# Fitting a helical minibinder to a GNAT acetyltransferase

The target is a GNAT family acetyltransferase from Alphaproteobacteria, or possibly one domain of it. Its binding site is an alanine-rich helical surface, bordered by charged side chains and a neighboring strand.

Target sequence: MKTELRRATGADAAALLPLYLDLFREDAILTPARDVAANLAVMLEDPRAAHWLIEEDGQVIALAAGSLTFGVEYGLSAELEDLYVTPPARGRGLARLLAHAVIDWARDQGATDMVLVITPQAEAEQGLTAFYEKLGFGPSSRITLSRTTG

Starting minibinder, 77 residues: SKEEEKEKKIKKLEEYIEQYKQTKVIVKELAEELEEAKEEGASEEEIERIQQKLDRKKAELDALEELIEVQIDPVLQ

Modelled complex:
């Protein structure tokens, strides 16, 4: 059994898309499949983003993604955008390996902070806060607000 | 430039189409492997392993169709 963690490229879009569709379904994220495909293709080519994947026996079984934002307060900062392991591959520490890859990438890029956002459903079903706390994440002192731009 | 962006889209489309052709072959091969395993009385674990590989490759084929459509149907906005 051959297992490999590596950075993804645009050539990996077709292998990653099914995992994203499963992730979004599990987390009750309603983005249409056409938009997921288009956005994934764009993000894989974005120099301010990165994907990692784990491949086993020629099949992608896990992914993680991070992005960078530049602002006056922190300079370069990062977000852990996505982290997913297919159900058959869970329980093997793969999510932790991928999270470390994204964290290390962000540090190597010069980002000093990393944030993430957990959906209420993912927290309720998976207890993700405890998982991320073991990786050094803590609660934010800030409140997140949103609106549409249209 | 607009010509450079169009050339990148065409090249990406060509890459997806080539991946589609290759993935279609793999799907066919996995379907045959699954049928042979069933005929030979392979264990439930072995059959499930091959089935999962086949399902994943079929999902990749569907993903390629979507990615190709995104490239052919350029978002004109």
């Amino acid at each position: 059994m051959k297992t490999e963690l590596r950075r993804a490229t645009g050539a990996d879009a077709a292998a990653l898309l099914p995992l994203y569709l499963d992730l979004f379904r599990e987390d009750a994220i309603l983005t249409p499949a056409r938009d997921v495909a288009a956005n994934l293709a764009v993000m894989l080519e974005d120099p301010r983003a990165a994907h990692w994947l784990i491949e086993e026996d020629g099949q992608v079984i896990a992914l993680a993604a991070g992005s960078l934002t530049f602002g006056v307060e922190y300079g370069l900062s990062a977000e852990l955008e996505d982290l997913y392991v297919t159900p058959p591959a869970r329980g093997r520490g793969l999510a932790r390996l991928l999270a470390h890859a994204v964290i290390d990438w962000a540090r190597d890029q010069g980002a000093t902070d990393m944030v993430l956002v957990i959906t209420p459903q993912a927290e309720a079903e998976q207890g993700l806060t405890a998982f991320y706390e073991k990786l050094g994440f803590g609660p934010s002192s800030r409140i997140t607000l949103s609106r549409t731009t249209g | 430039s607009k010509e450079e962006e169009k050339e990148k889209k065409i090249k990406k489309l060509e890459e997806y189409i080539e991946q589609y052709k290759q993935t279609k072959v793999i799907v066919k091969e996995l379907a045959e492997e699954l049928e042979e395993a069933k005929e030979e009385g392979a264990s439930e674990e072995e059959i499930e392993r091959i089935q999962q590989k086949l399902d994943r490759k079929k999902a990749e084929l569907d993903a390629l169709e979507e990615l190709i459509e995104v490239q052919i149907d350029p978002v004109l906005q």

The binder's second helix supplies most of the interface, reaching from target Gln59 across Ala14 and Pro18 to Arg34. Each design mutates the parent, meaning the best sequence so far, and is compared with it. All structures and effects on binding are computational predictions rather than measurements.

## Design 1: K8R, A42E, E69D

Once K8R, A42E and E69D are in the sequence, predicted affinity is far lower. In the parent, binder Lys8 and Ala42 make no lasting target contact, while Glu69 forms a salt bridge with target Arg34. The shorter aspartate might weaken that pairing, but the variant cannot be placed reliably, and no single mutation can be blamed.

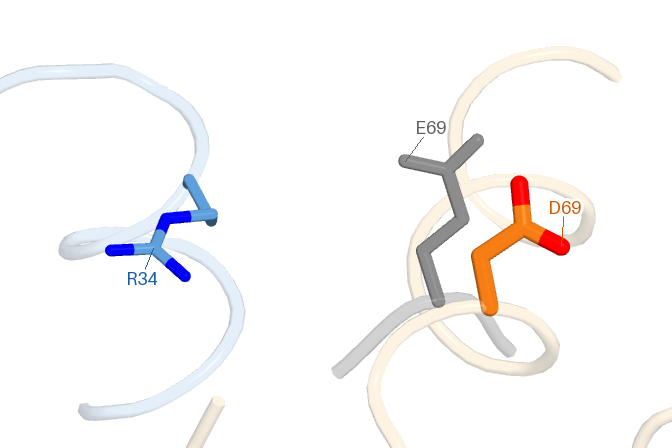
E69D beside target Arg34, with the old side chain in gray, the new one in orange and the target in blue. In every panel, a dashed line is a polar contact in that particular model; some don't hold up in repeat predictions, and the text doesn't count them.

## Design 2: Y16I

The Y16I variant is predicted to bind far worse and is dropped. Binder Tyr16 grazes target Gly10, Ala13 and Ala41, whereas isoleucine holds no contact. Such light contacts hardly explain so large a loss; the ring may also support the binder's own packing.

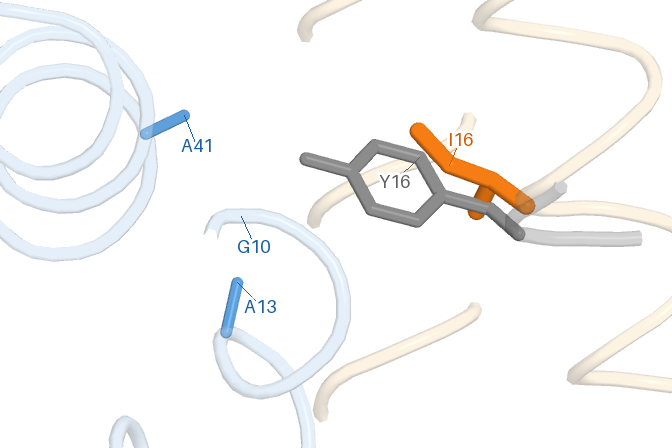
Y16I with target Gly10, Ala13 and Ala41.

## Design 3: E66Q

E66Q seems neutral for modelled binding, so the parent stays. Binder Gln66 loses glutamate's salt bridge to target Arg34 but still rests against Arg34 and Ala37, suggesting that the charge is dispensable.

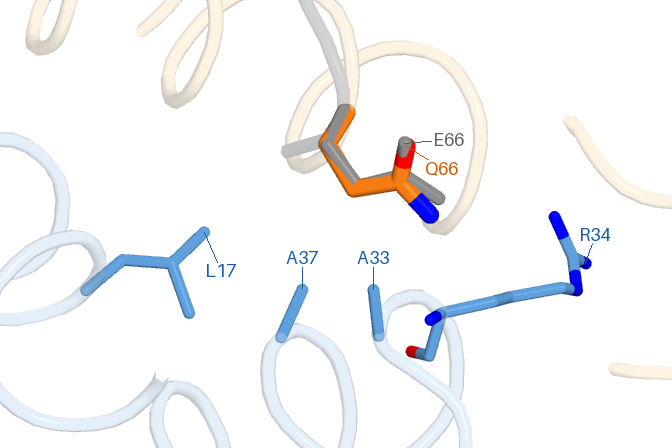
E66Q with target Leu17, Ala33, Arg34 and Ala37.

## Design 4: E7Q, Q52S, E66L

The variant carrying E7Q, Q52S and E66L is predicted to engage the target more strongly, and it becomes the parent. Binder Leu66 gives up the salt bridge but adds target Ala33 to its packing against Arg34 and Ala37. Binder Ser52 now brushes target Gln59, while position 7 stays off the interface. Leucine plausibly suits the alanine methyl groups and arginine's hydrocarbon stem, although this design cannot separate the three mutations.

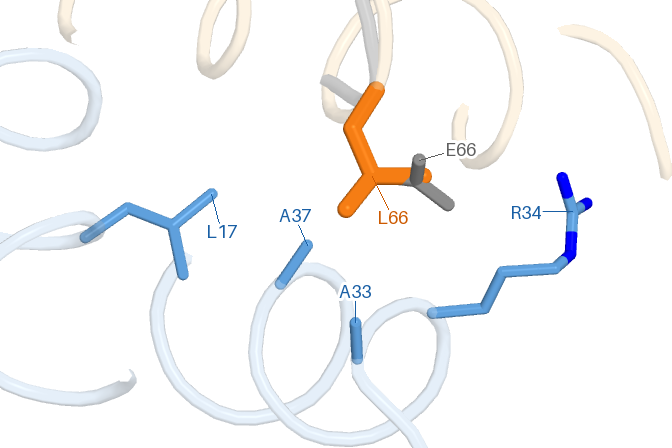
E66L with target Leu17, Ala33, Arg34 and Ala37.

## Design 5: D73Q

Predicted affinity for the D73Q variant stays about the same, and the mutation is not kept. Binder Asp73 pairs with target Arg34, while glutamine finds no stable partner. The bridge may be worth little, as is common where water competes for the charges.

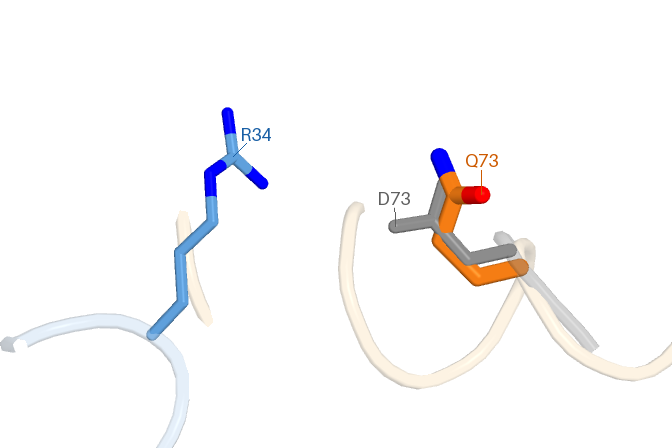
D73Q with target Arg34.

## Design 6: L67F, E69F, V70A

With L67F, E69F and V70A, the binder is expected to bind less readily. Its Phe67 keeps target Ala13 and Ala37 but trades Ala14 for Leu17 and Ala41. E69F removes a salt bridge to target Arg34, and V70A removes packing against Arg34 and Ala38. Elsewhere, binder Ala63 and Leu66 lose target Pro18 and Ala33 respectively, which suggests that the combination shifts the helix.

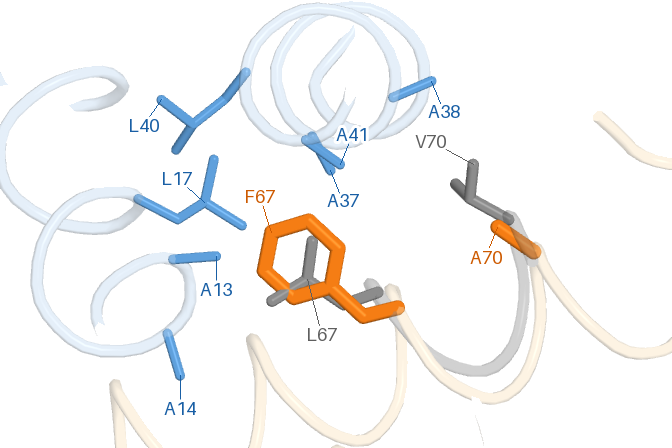
L67F and V70A with target Ala13, Ala14, Leu17, Ala37, Ala38 and Ala41.

## Design 7: S52N, R56L, A59G

Once S52N, R56L and A59G are introduced, computed affinity is lower. Binder Leu56 preserves the packing against target Gln59, but Asn52 loses serine's faint contact there. Binder Gly59 only skims target Pro18, where alanine sits snugly. Glycine removes a methyl group and tends to destabilize helices, making it a plausible but unproven cause.

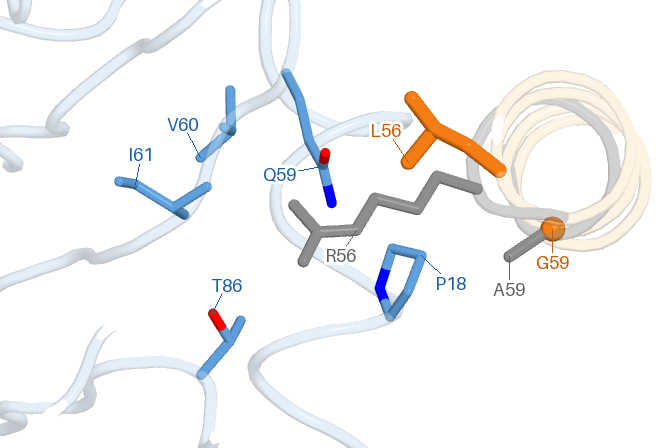
R56L and A59G with target Pro18, Gln59 and Val60.

## Design 8: L66E, I68M, D73E

The L66E, I68M and D73E variant is predicted to bind worse and is set aside. Binder Glu66 regains its bridge to target Arg34 but loses Ala33. Binder Glu73 retains aspartate's bridge, and position 68 has no persistent contact in either form. The result fits a preference for leucine at 66 without isolating it.

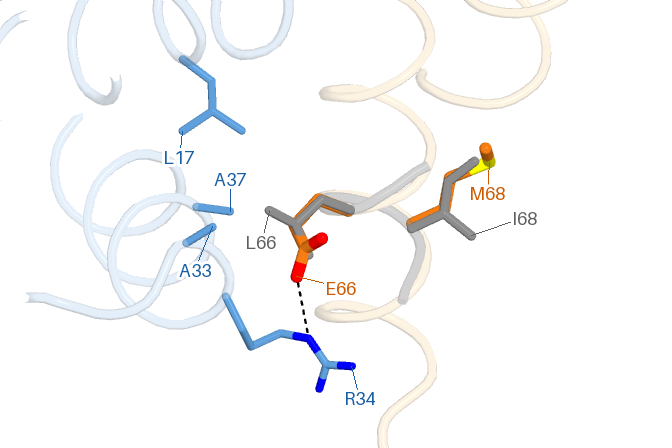
L66E and I68M with target Leu17, Ala33, Arg34 and Ala37.

## Design 9: K12H, S52N, A63I

Together, K12H, S52N and A63I seem to hurt modelled binding severely, leaving no dependable arrangement of the complex. In the parent, binder Lys12 pairs with target Glu45, Ser52 brushes target Gln59, and Ala63 nestles against target Ala14, Leu17 and Pro18. Branched isoleucine may crowd that spot, and histidine may fail to replace lysine's reach and charge.

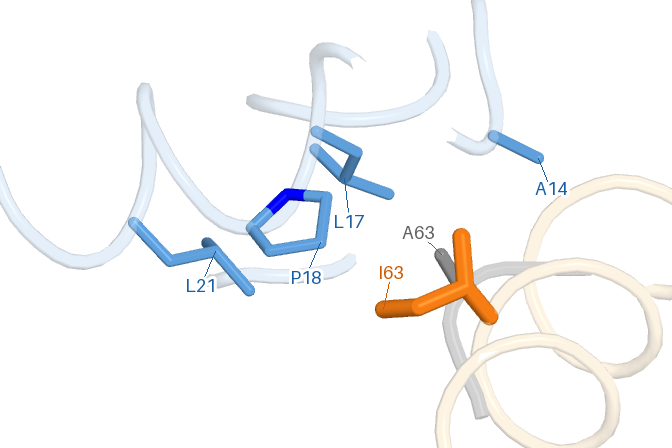
A63I with target Ala14, Leu17, Pro18 and Leu21.

## Design 10: K53Y

The K53Y variant is predicted to engage the target about as strongly as the parent, which is retained. Binder Lys53 lightly touches target Asp57 and Gln59, while tyrosine lies against Gln59. Closer packing at this edge apparently adds little.

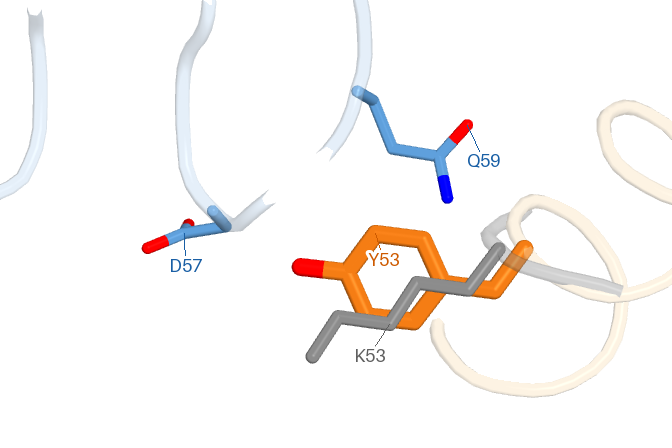
K53Y with target Asp57 and Gln59.

## Design 11: E60A

Predicted affinity for the E60A variant goes down. Binder Glu60 packs against target Ala15, whereas alanine only just reaches target Ala14. Glutamate has no salt bridge to the target here, so its value may lie in its length.

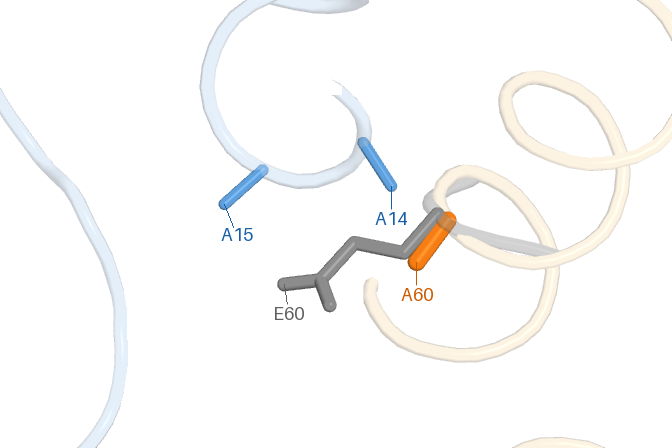
E60A with target Ala14 and Ala15.

## Design 12: A63K

Carrying A63K, the binder is expected to bind far less readily, and its position on the target becomes uncertain. This lone mutation isolates binder Ala63, whose methyl group fits against target Ala14, Leu17 and Pro18. That nonpolar patch probably offers neither room for lysine nor compensation for burying its charge.

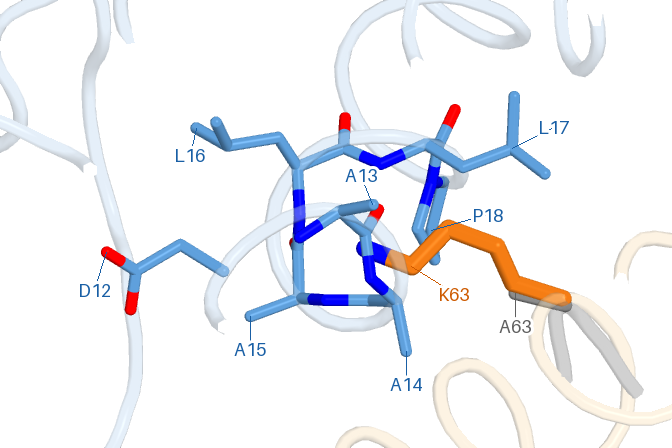
A63K laid onto the parent's pose, with target Ala14, Leu17, Pro18 and their neighbors.

## Design 13: R56Q, K57R, L66V

With R56Q, K57R and L66V in place, computed affinity is essentially unchanged, and the parent stays. Binder Gln56 keeps its packing and adds hydrogen bonds to target Gln59 and the Val60 backbone. Binder Arg57 grazes target Gly58 as lysine does, while Val66 keeps target Ala37 but loses Ala33 and Arg34. Gains and losses may cancel, or each may be small.

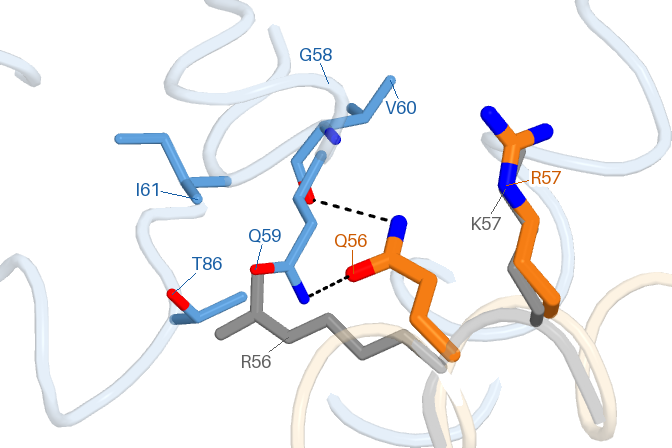
R56Q and K57R with target Gly58, Gln59 and Val60.

## Design 14: K53M, A63W, E69L

The K53M, A63W and E69L variant is predicted to bind far worse and is discarded. Its contacts cannot be assigned with confidence. The mutations replace binder Lys53 at the strand edge, Glu69 opposite target Arg34, and the closely packed Ala63. Given A63K, tryptophan's bulk is the likeliest cause, though the others may contribute.

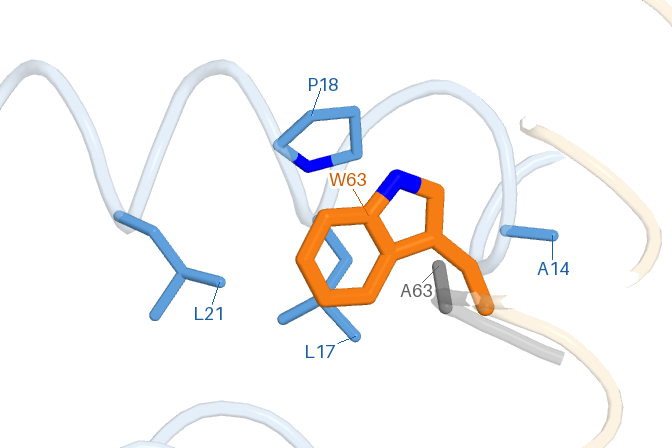
A63W with target Ala14, Leu17, Pro18 and Leu21.

## Design 15: R56Y

R56Y appears neutral for predicted binding and is not carried forward. Like arginine, binder Tyr56 leans on target Gln59, and it adds a hydrogen bond to the target's Val60 backbone. That bond may merely replace one made with water.

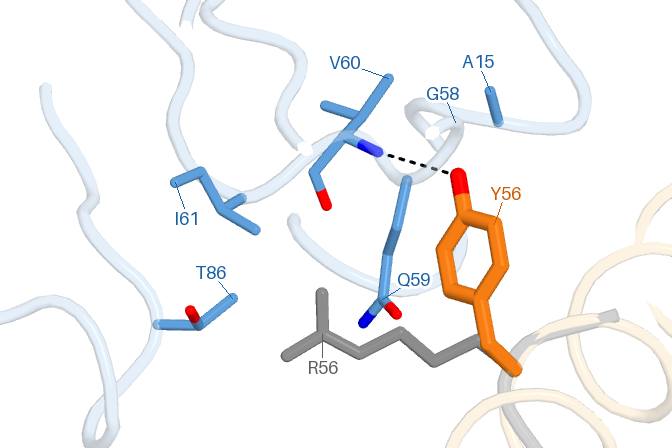
R56Y with target Gln59, Val60 and nearby residues.

## Design 16: P74K

The P74K variant is predicted to engage the target more strongly than the parent does, and it is kept. Binder Pro74 makes no lasting contact, while lysine lightly touches target Ala38, Ala41 and Val42. Binder Glu69 meanwhile loses its bridge to target Arg34. These contacts explain the gain poorly. Proline lacks the backbone NH used in helical hydrogen bonding, so replacing it may steady the end of the helix.

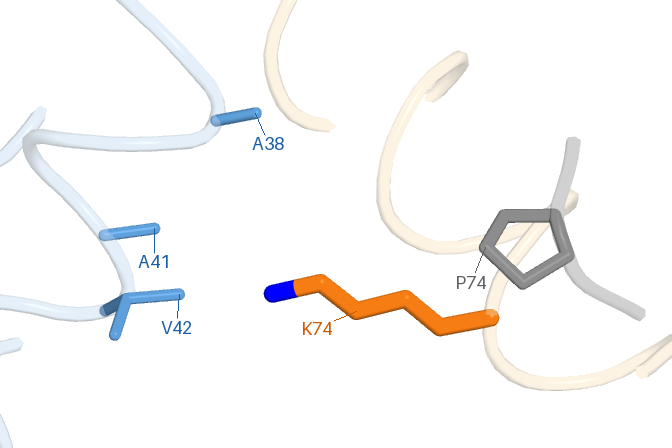
P74K with target Ala38, Ala41 and Val42.

## What the target wants from a binder

Design 16 is the best overall. It carries E7Q, Q52S, E66L and P74K, has a confidently modelled interface, and is predicted to bind far better than the starting design.

Final sequence: SKEEEKQKKIKKLEEYIEQYKQTKVIVKELAEELEEAKEEGASEEEIERIQSKLDRKKAELDALELLIEVQIDKVLQ

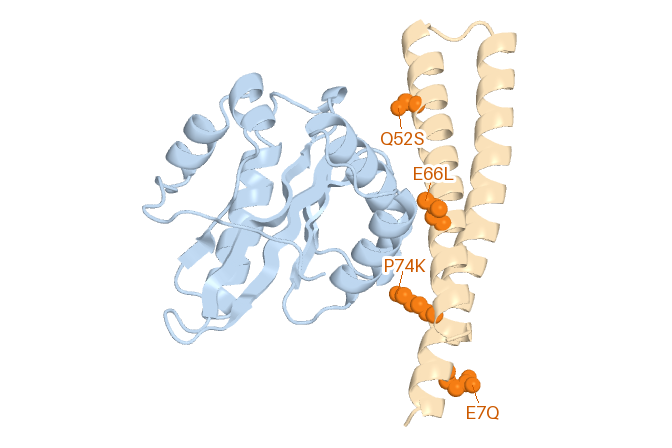
The final complex, with the target pale blue, the binder pale orange and side chains that differ from the start as orange spheres.

The predictions favor a helix with small residues where it lies close to the target: binder Ala63 against target Ala14, Leu17 and Pro18, and probably Ala59 against Pro18. Around them, binder Leu64, Leu66, Leu67 and Val70 cover the alanine-rich surface with aliphatic side chains. Glutamate is favored over alanine at binder position 60, tyrosine over isoleucine at 16, and lysine over proline at 74.

Polar contacts line the edges. Binder Lys12 pairs with target Glu45, and binder Gln19 bonds to the target's Ala11 backbone, although neither is tested alone. Binder positions 53 and 56, beside target Gln59, and 73, beside target Arg34, tolerate the single substitutions tried.

Above all, the predictions argue against a large or charged side chain at binder position 63 and against giving up Tyr16. More tentatively, since the evidence comes from combined mutations, they disfavor glycine at 59 and exchanging the aliphatic packing at 67 and 70 for phenylalanine and alanine.